# Shaping a minibinder for a HEAT repeat protein

The target is a HEAT repeat domain-containing protein from Micromonospora.

Target sequence: MRRHDPQAKEDGFHLLLPHAADHIDELIAEFAHERHDHGLRCWLLELIGEARSPQALPVLTEQLHSGDESLRSGAAKGLEQLDIKQARQELWKARASGLID

Starting binder sequence: SEKFIRRLKLLAKLIHDALKSRQARIKKGGDSQRILNELSSLATVLASIPFDKELQREFAELIGKKGDLSASEYFNRFWNIFQRWAALVFSN

This is the structural model for those sequences.
């Protein structure tokens, strides 16, 4: 499954990205349920960010404060892609406090 | 196993949407090499999933035909195997 084959994800992953928005609720739920598989968490967060859904604002904002740099970076990218006022405000605050570059 | 099946269902939904959205374009032959690479990558993922040995083998055989098939032929074979795979996933 996705957490079992991260190597194959580049080309196949790009095919899936445009469709993430239609499944945003399930993607957020799977991310919340998976606490340990780092690769899967990063994959799910990238899909969540690519969905460009306002529903993702809470989870993306939360992951800006993750102790894991990969999750912080994915969250920042997702908030940049979402590009609504609230997302821009969260990015500004995080950069001003030194949390992200 | 319940968590495993739930994740396969989500993966199946994403793949199905991607295939449906590209069906007409792929059949007309557009962007053949990119589509071949993307489908072969997905076939590699599906072949690695220990869910059903026969379907794993069929995806693995398809991976080996990447250089031999047009994008349309590759898509049609992928679609056939994938629909049987997805049907099995959702029966659980």
């Amino acid at each position: 499954m996705r957490r079992h084959d991260p190597q194959a994800k580049e080309d196949g992953f790009h095919l899936l990205l445009p469709h993430a928005a239609d499944h945003i609720d399930e993607l957020i739920a799977e991310f919340a349920h998976e606490r340990h598989d780092h690769g899967l968490r990063c994959w799910l967060l990238e899909l969540i960010g690519e969905a460009r859904s306002p529903q993702a604002l809470p989870v993306l904002t939360e992951q800006l404060h993750s102790g894991d740099e990969s999750l912080r970076s994915g969250a920042a990218k997702g908030l940049e892609q979402l590009d609504i006022k609230q997302a821009r405000q969260e990015l500004w605050k995080a950069r001003a406090s030194g949390l992200i570059d | 196993s319940e968590k495993f099946i739930r994740r396969l269902k989500l993966l199946a939904k994403l793949i199905h949407d991607a295939l449906k959205s590209r069906q007409a374009r792929i059949k007309k032959g557009g962007d053949s090499q990119r589509i071949l690479n993307e489908l072969s990558s997905l076939a590699t993922v599906l072949a690695s999933i220990p869910f059903d040995k026969e379907l794993q083998r069929e995806f693995a055989e398809l991976i080996g035909k990447k250089g031999d098939l047009s994008a349309s032929e590759y898509f049609n074979r992928f679609w056939n195997i994938f629909q049987r795979w997805a049907a099995l996933v959702f029966s659980n």

All structures and outcomes here are computed predictions, unverified by measurement.

## Helices 1 and 2

The first design is L10F+S41G. Binder L10 rests against target H23, E26 and L27, while binder S41 touches target D11 and hydrogen-bonds to the backbone of A8 and G12. Computed against the start, L10F+S41G is strongly negative for binding.

No reliable bound arrangement emerges. The ring may crowd its site, or glycine may loosen helix 2. The starting sequence remains the working design.

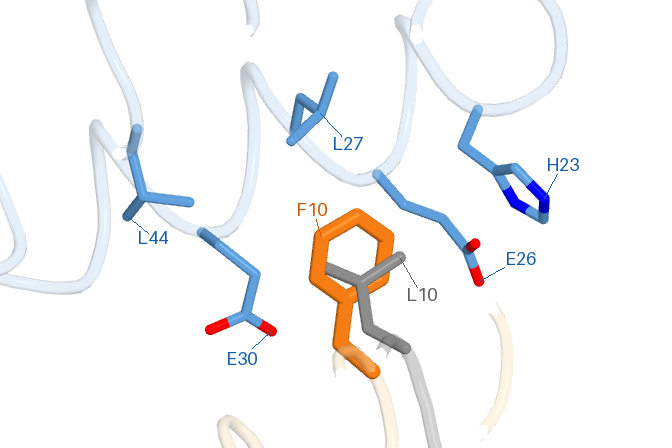
L10F near target H23, E26 and L27, with the old side chain gray, the new one orange and target residues blue. Only one of the repeated predictions is pictured each time, with dashes for its possible hydrogen bonds; only those that persist from model to model count as bonds in the text.

S41A alone removes the binder hydroxyl that bonds to target A8 and G12. The variant's predicted interaction gains strength over the working design, and S41A is kept.

A41 still touches target D11. Binder L10, I15 and V45 gain contacts with target E30, L16 and G12, respectively, while binder A18 and R22 leave target L15 and binder L42 leaves target G12. Alanine favors helices and may seat this one better, outweighing the lost hydrogen bonds.

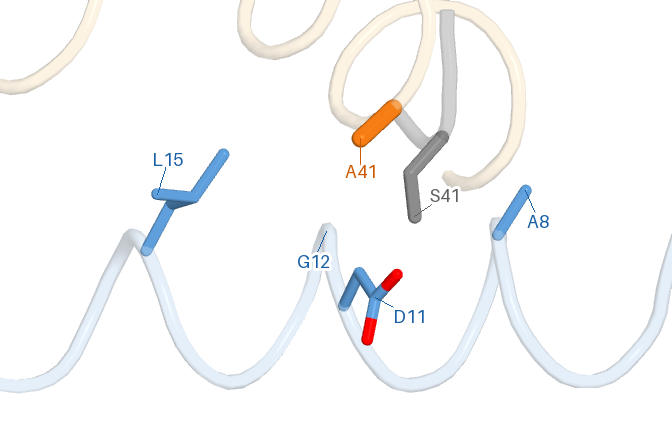
S41A near target A8, D11 and G12.

## The edges at target H19 and H4

In S21V+A60E, binder S21 starts out grazing target H19, and binder A60, on helix 3, grazing target H4. With both changes, the modelled complex seems more tightly bound, and both carry forward.

V21 stays marginal, while E60 hydrogen-bonds to target H4. Glutamate's longer reach is a plausible reason, though neither change is tested alone.

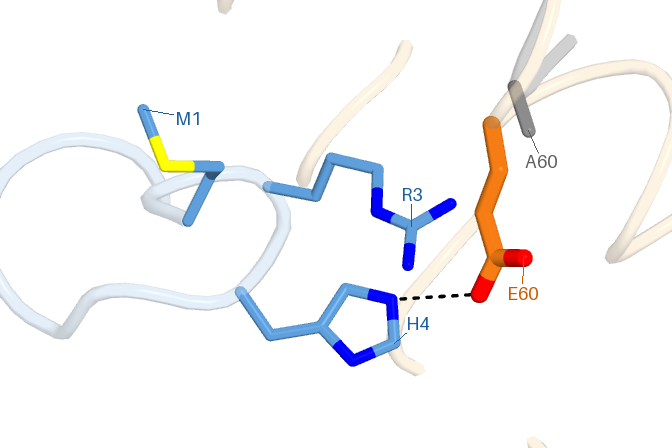
A60E near target R3 and H4.

## Around target H23 and E26

K13E+V45A alters binder K13, which touches target H23 and forms a salt bridge with E26, and binder V45, which covers target G12. The predicted verdict is greatly reduced binding.

The model cannot place the binder with confidence. Glutamate probably repels target E26, and alanine may leave a gap over G12.

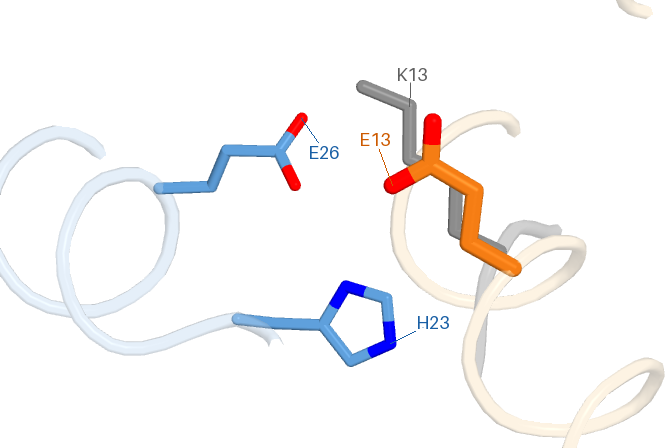
K13E near target H23 and E26.

K13S+A18Q replaces the same bridging lysine along with binder A18, which skims target L15, L16 and H19. With this pair in place, the target is predicted to be engaged far worse than by the working design.

No dependable complex appears. Serine cannot make the salt bridge, and glutamine may be too large for position 18.

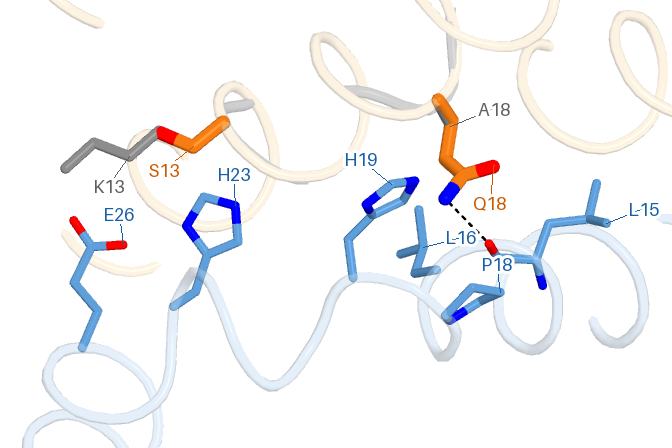
K13S+A18Q near target L15, H19, H23 and E26.

## From target K9 to H23

I15F+S48G changes binder I15, which meets target L16, and binder S48, which meets target K9. Here the computed call is that binding is down.

F15 retains its partner, but G48 hardly reaches target K9. Binder R6 stops packing against target E30, although binder L14, L42 and V45 gain contacts. Glycine's flexibility or the ring's bulk may cost more than those additions return.

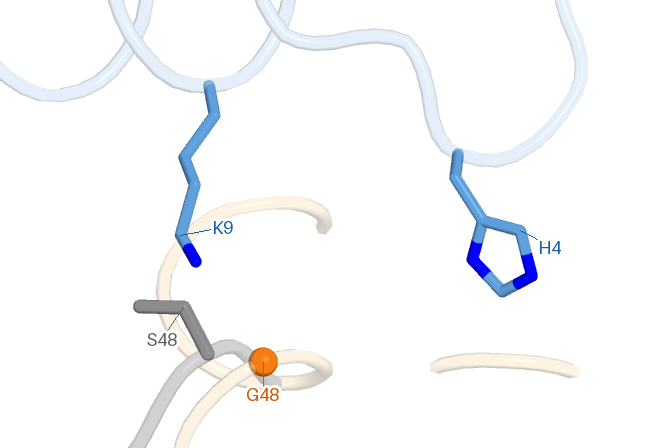
S48G near target H4 and K9.

D17S replaces a binder aspartate that leans on target H19, hydrogen-bonds to H23 and lies near the like-charged D22. Computed against the working design, D17S is negative for binding.

S17 keeps the H19 contact without the hydrogen bond, and binder R6 and L10 lose some packing. Aspartate's fit between the target histidines appears to be worth the nearby repulsion.

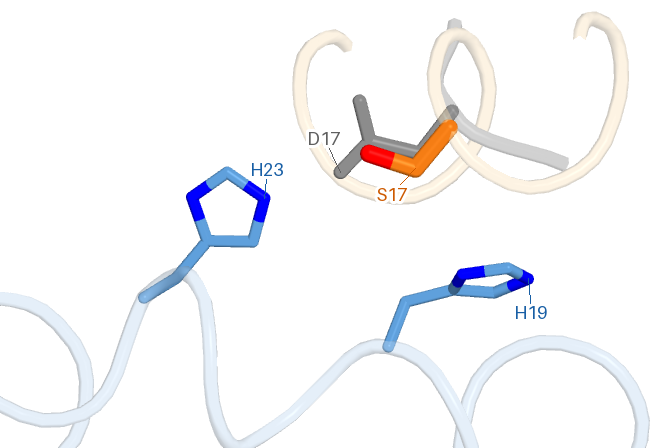
D17S near target H19 and H23.

## The early turns of helix 1

R7W+L14H alters binder R7, which lies against target L40, and binder L14, nestled among target L16, H19 and H23. The variant's predicted interaction loses much of its strength against the working design.

Its placement is uncertain. Polar histidine may suit the leucine's niche poorly, and tryptophan may be too bulky.

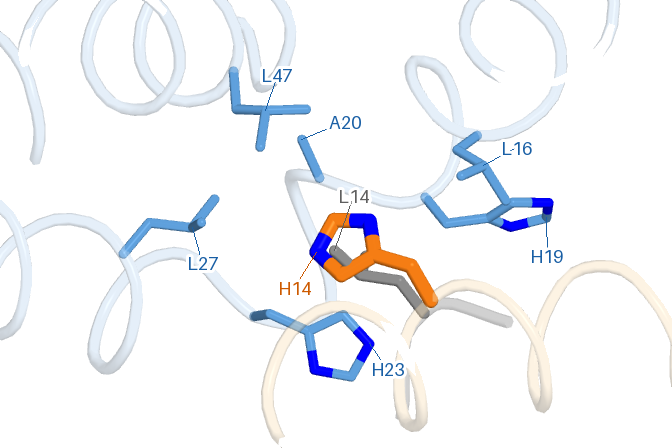
L14H near target L16, H19, H23 and L47.

R6K+K13L changes two salt-bridging binder residues: R6, paired with target E30, and K13, paired with target E26. With these changes, the modelled complex seems far more loosely bound.

K6 scarcely reaches target E30, and L13 touches only target H23, which binder L10 and L14 no longer contact. Binder K3 gains a bridge to target E34, but this apparently cannot replace the original pairings.

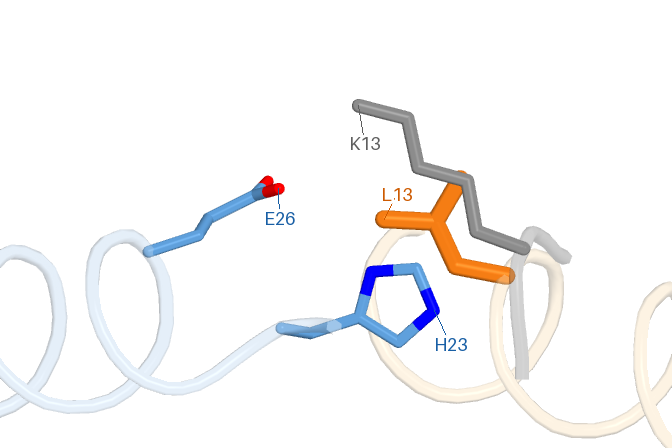
K13L near target H23 and E26.

## The surface around target G12 and H19

V45I+W85F changes binder V45, over target G12, and binder W85, which sits on helix 4 without lasting target contact. With both in place, the target is predicted to be engaged better than by the working design, and both are kept.

I45 still covers target G12, and F85 makes no stable contact, so the contacts do not explain the gain. Isoleucine may better fill the space over glycine, or F85 may act through the binder's fold.

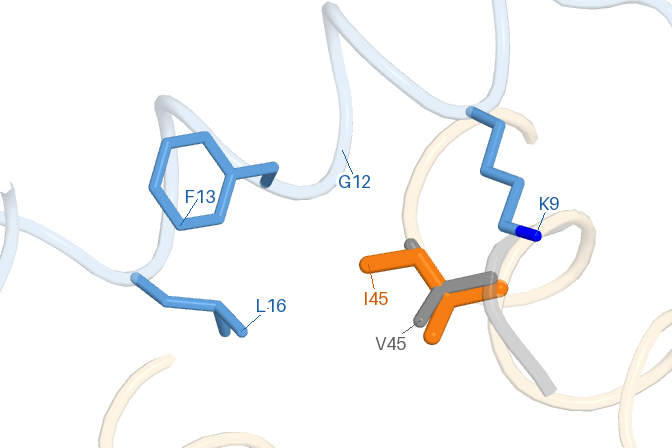
V45I near target K9, G12, F13 and L16.

D17T+A18N alters binder D17, hydrogen-bonded to target H23, and its neighbor A18, which brushes target L15, L16 and H19. The computed verdict is sharply reduced binding.

T17 preserves the hydrogen bond, and N18 adds bonds to target H19 and the L15 backbone. Binder L42 and I45 gain packing, while R6 loses some. These contacts leave the large drop unexplained; perhaps burying asparagine costs more than its bonds repay.

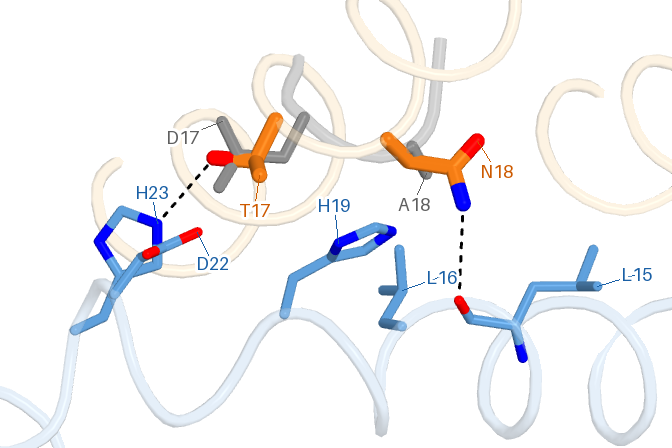
D17T+A18N near target L15, H19 and H23.

L14H+A47I changes binder L14, among target L16, H19 and H23, and binder A47, at the fringe of target H4. The predicted call is that binding is far down.

The model finds no convincing placement. Both designs containing L14H fare badly, which casts suspicion on the histidine without isolating it.

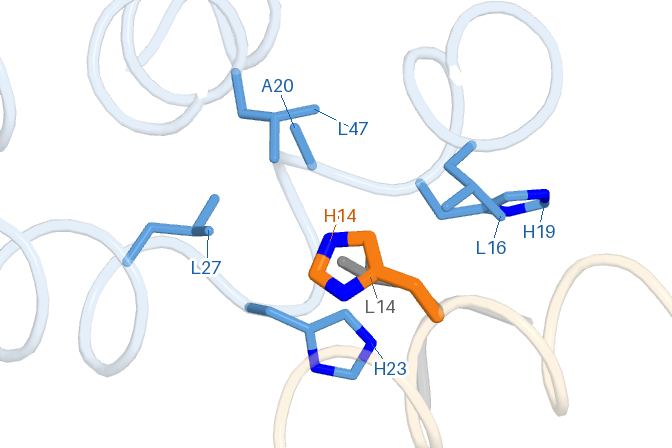
L14H near target L16, H19, H23 and L27.

## The flanks at target H4 and E30

A47N changes only the binder alanine that grazes target H4. Computed against the working design, it is about flat for binding, and is not adopted.

N47 has no persistent target contact, suggesting that this position contributes little.

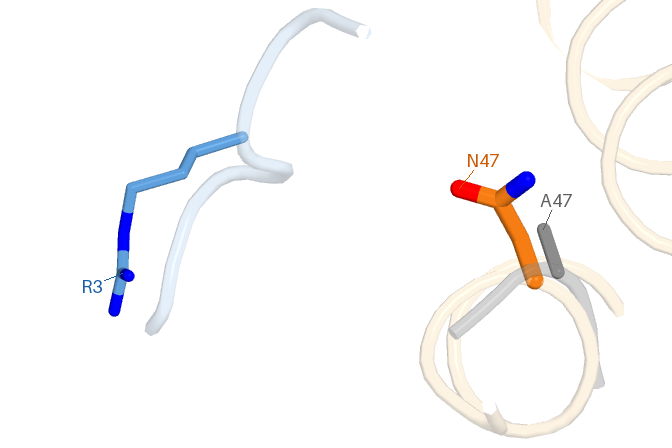
A47N near target R3.

R6Y replaces the binder arginine that both lies against target E30 and forms a salt bridge with it. The variant's interaction is expected to lose considerable strength against the working design.

Y6 still touches target E30 but has no charge to pair with it. Since the shorter lysine of R6K+K13L also misses the bridge, this position probably needs both positive charge and reach.

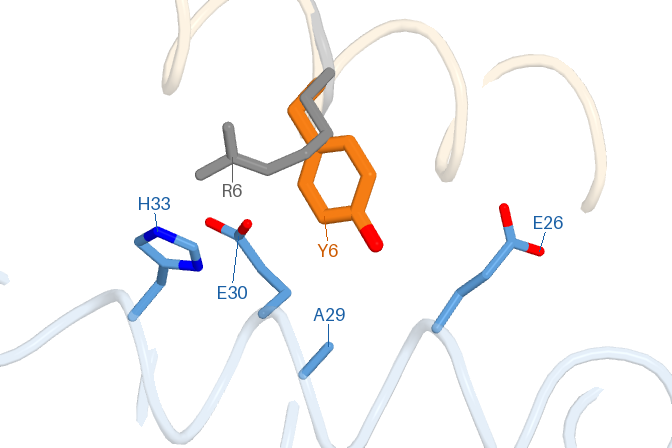
R6Y near target E26, E30 and H33.

## The middle stretch, from target L15 to H23

I15L+L42Q alters binder I15 and L42, which contact target L16 and L15, respectively. With this pair, the modelled complex seems much more loosely bound.

No trustworthy arrangement results. Glutamine may be too polar for these target leucines, and the different branching at binder position 15 could also matter.

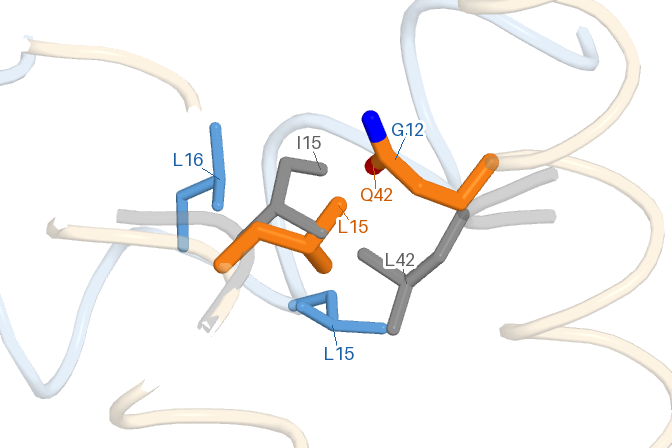
I15L+L42Q near target G12, L15 and L16.

D17Y puts an aromatic ring where binder D17 touches target H19 and hydrogen-bonds to H23. The predicted verdict is greatly reduced binding.

The binder has no well-defined placement, possibly because tyrosine crowds the histidines. Together with the serine and threonine designs, this suggests a preference for aspartate's compact carboxylate.

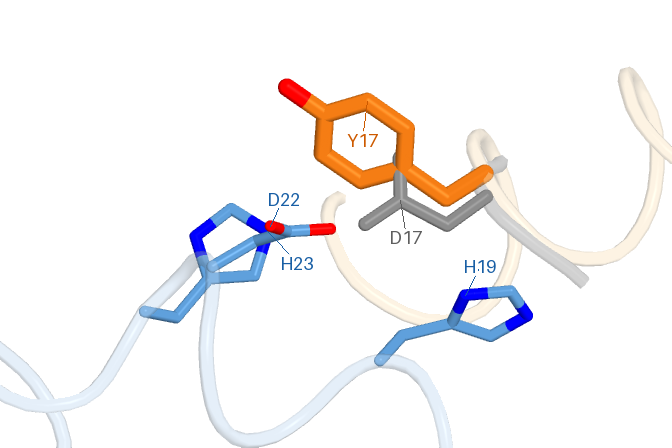
D17Y near target H19, D22 and H23.

## The whole interface

The best design is S21V+S41A+V45I+A60E+W85F, predicted to bind far better than the start, with a confidently modelled interface.

Final sequence: SEKFIRRLKLLAKLIHDALKVRQARIKKGGDSQRILNELSALATILASIPFDKELQREFEELIGKKGDLSASEYFNRFWNIFQRFAALVFSN

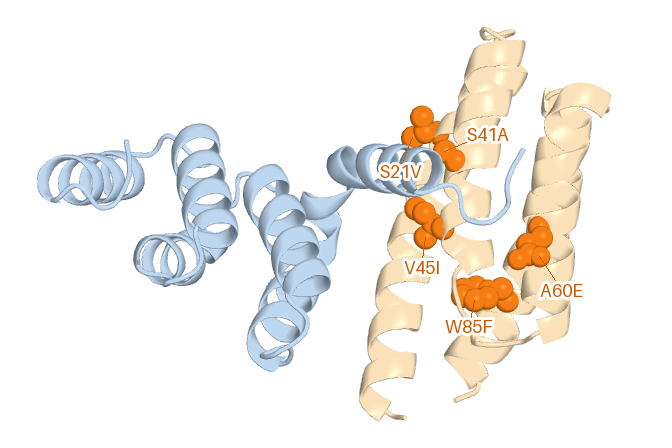
The final complex, with the target pale blue, the binder pale orange and side chains that differ from the start as orange spheres.

The predictions favor a binder whose helix 1 combines charge pairing with aliphatic packing. Binder R6, R7 and K13 offer long, positive side chains to target E30, E34 and E26, respectively. Binder L10, L14 and I15 cover the surface around target L16, H23 and L27, while binder D17 hydrogen-bonds to target H23.

On helix 2, they favor a small alanine at position 41 beside target D11, and nonpolar L42 and I45 over target L15 and G12. On helix 3, E60 reaches target H4. Of the adopted changes, only S41A shows its benefit alone.

The predictions argue against removing the salt bridges at binder positions 6 and 13 or replacing D17. Less certainly, since the evidence comes from paired changes, they disfavor glycine in helix 2, aromatic rings at 7, 10 and 15, and polar side chains at 14, 18 and 42. Close fit and matched charges appear to matter more here than extra hydrogen bonds.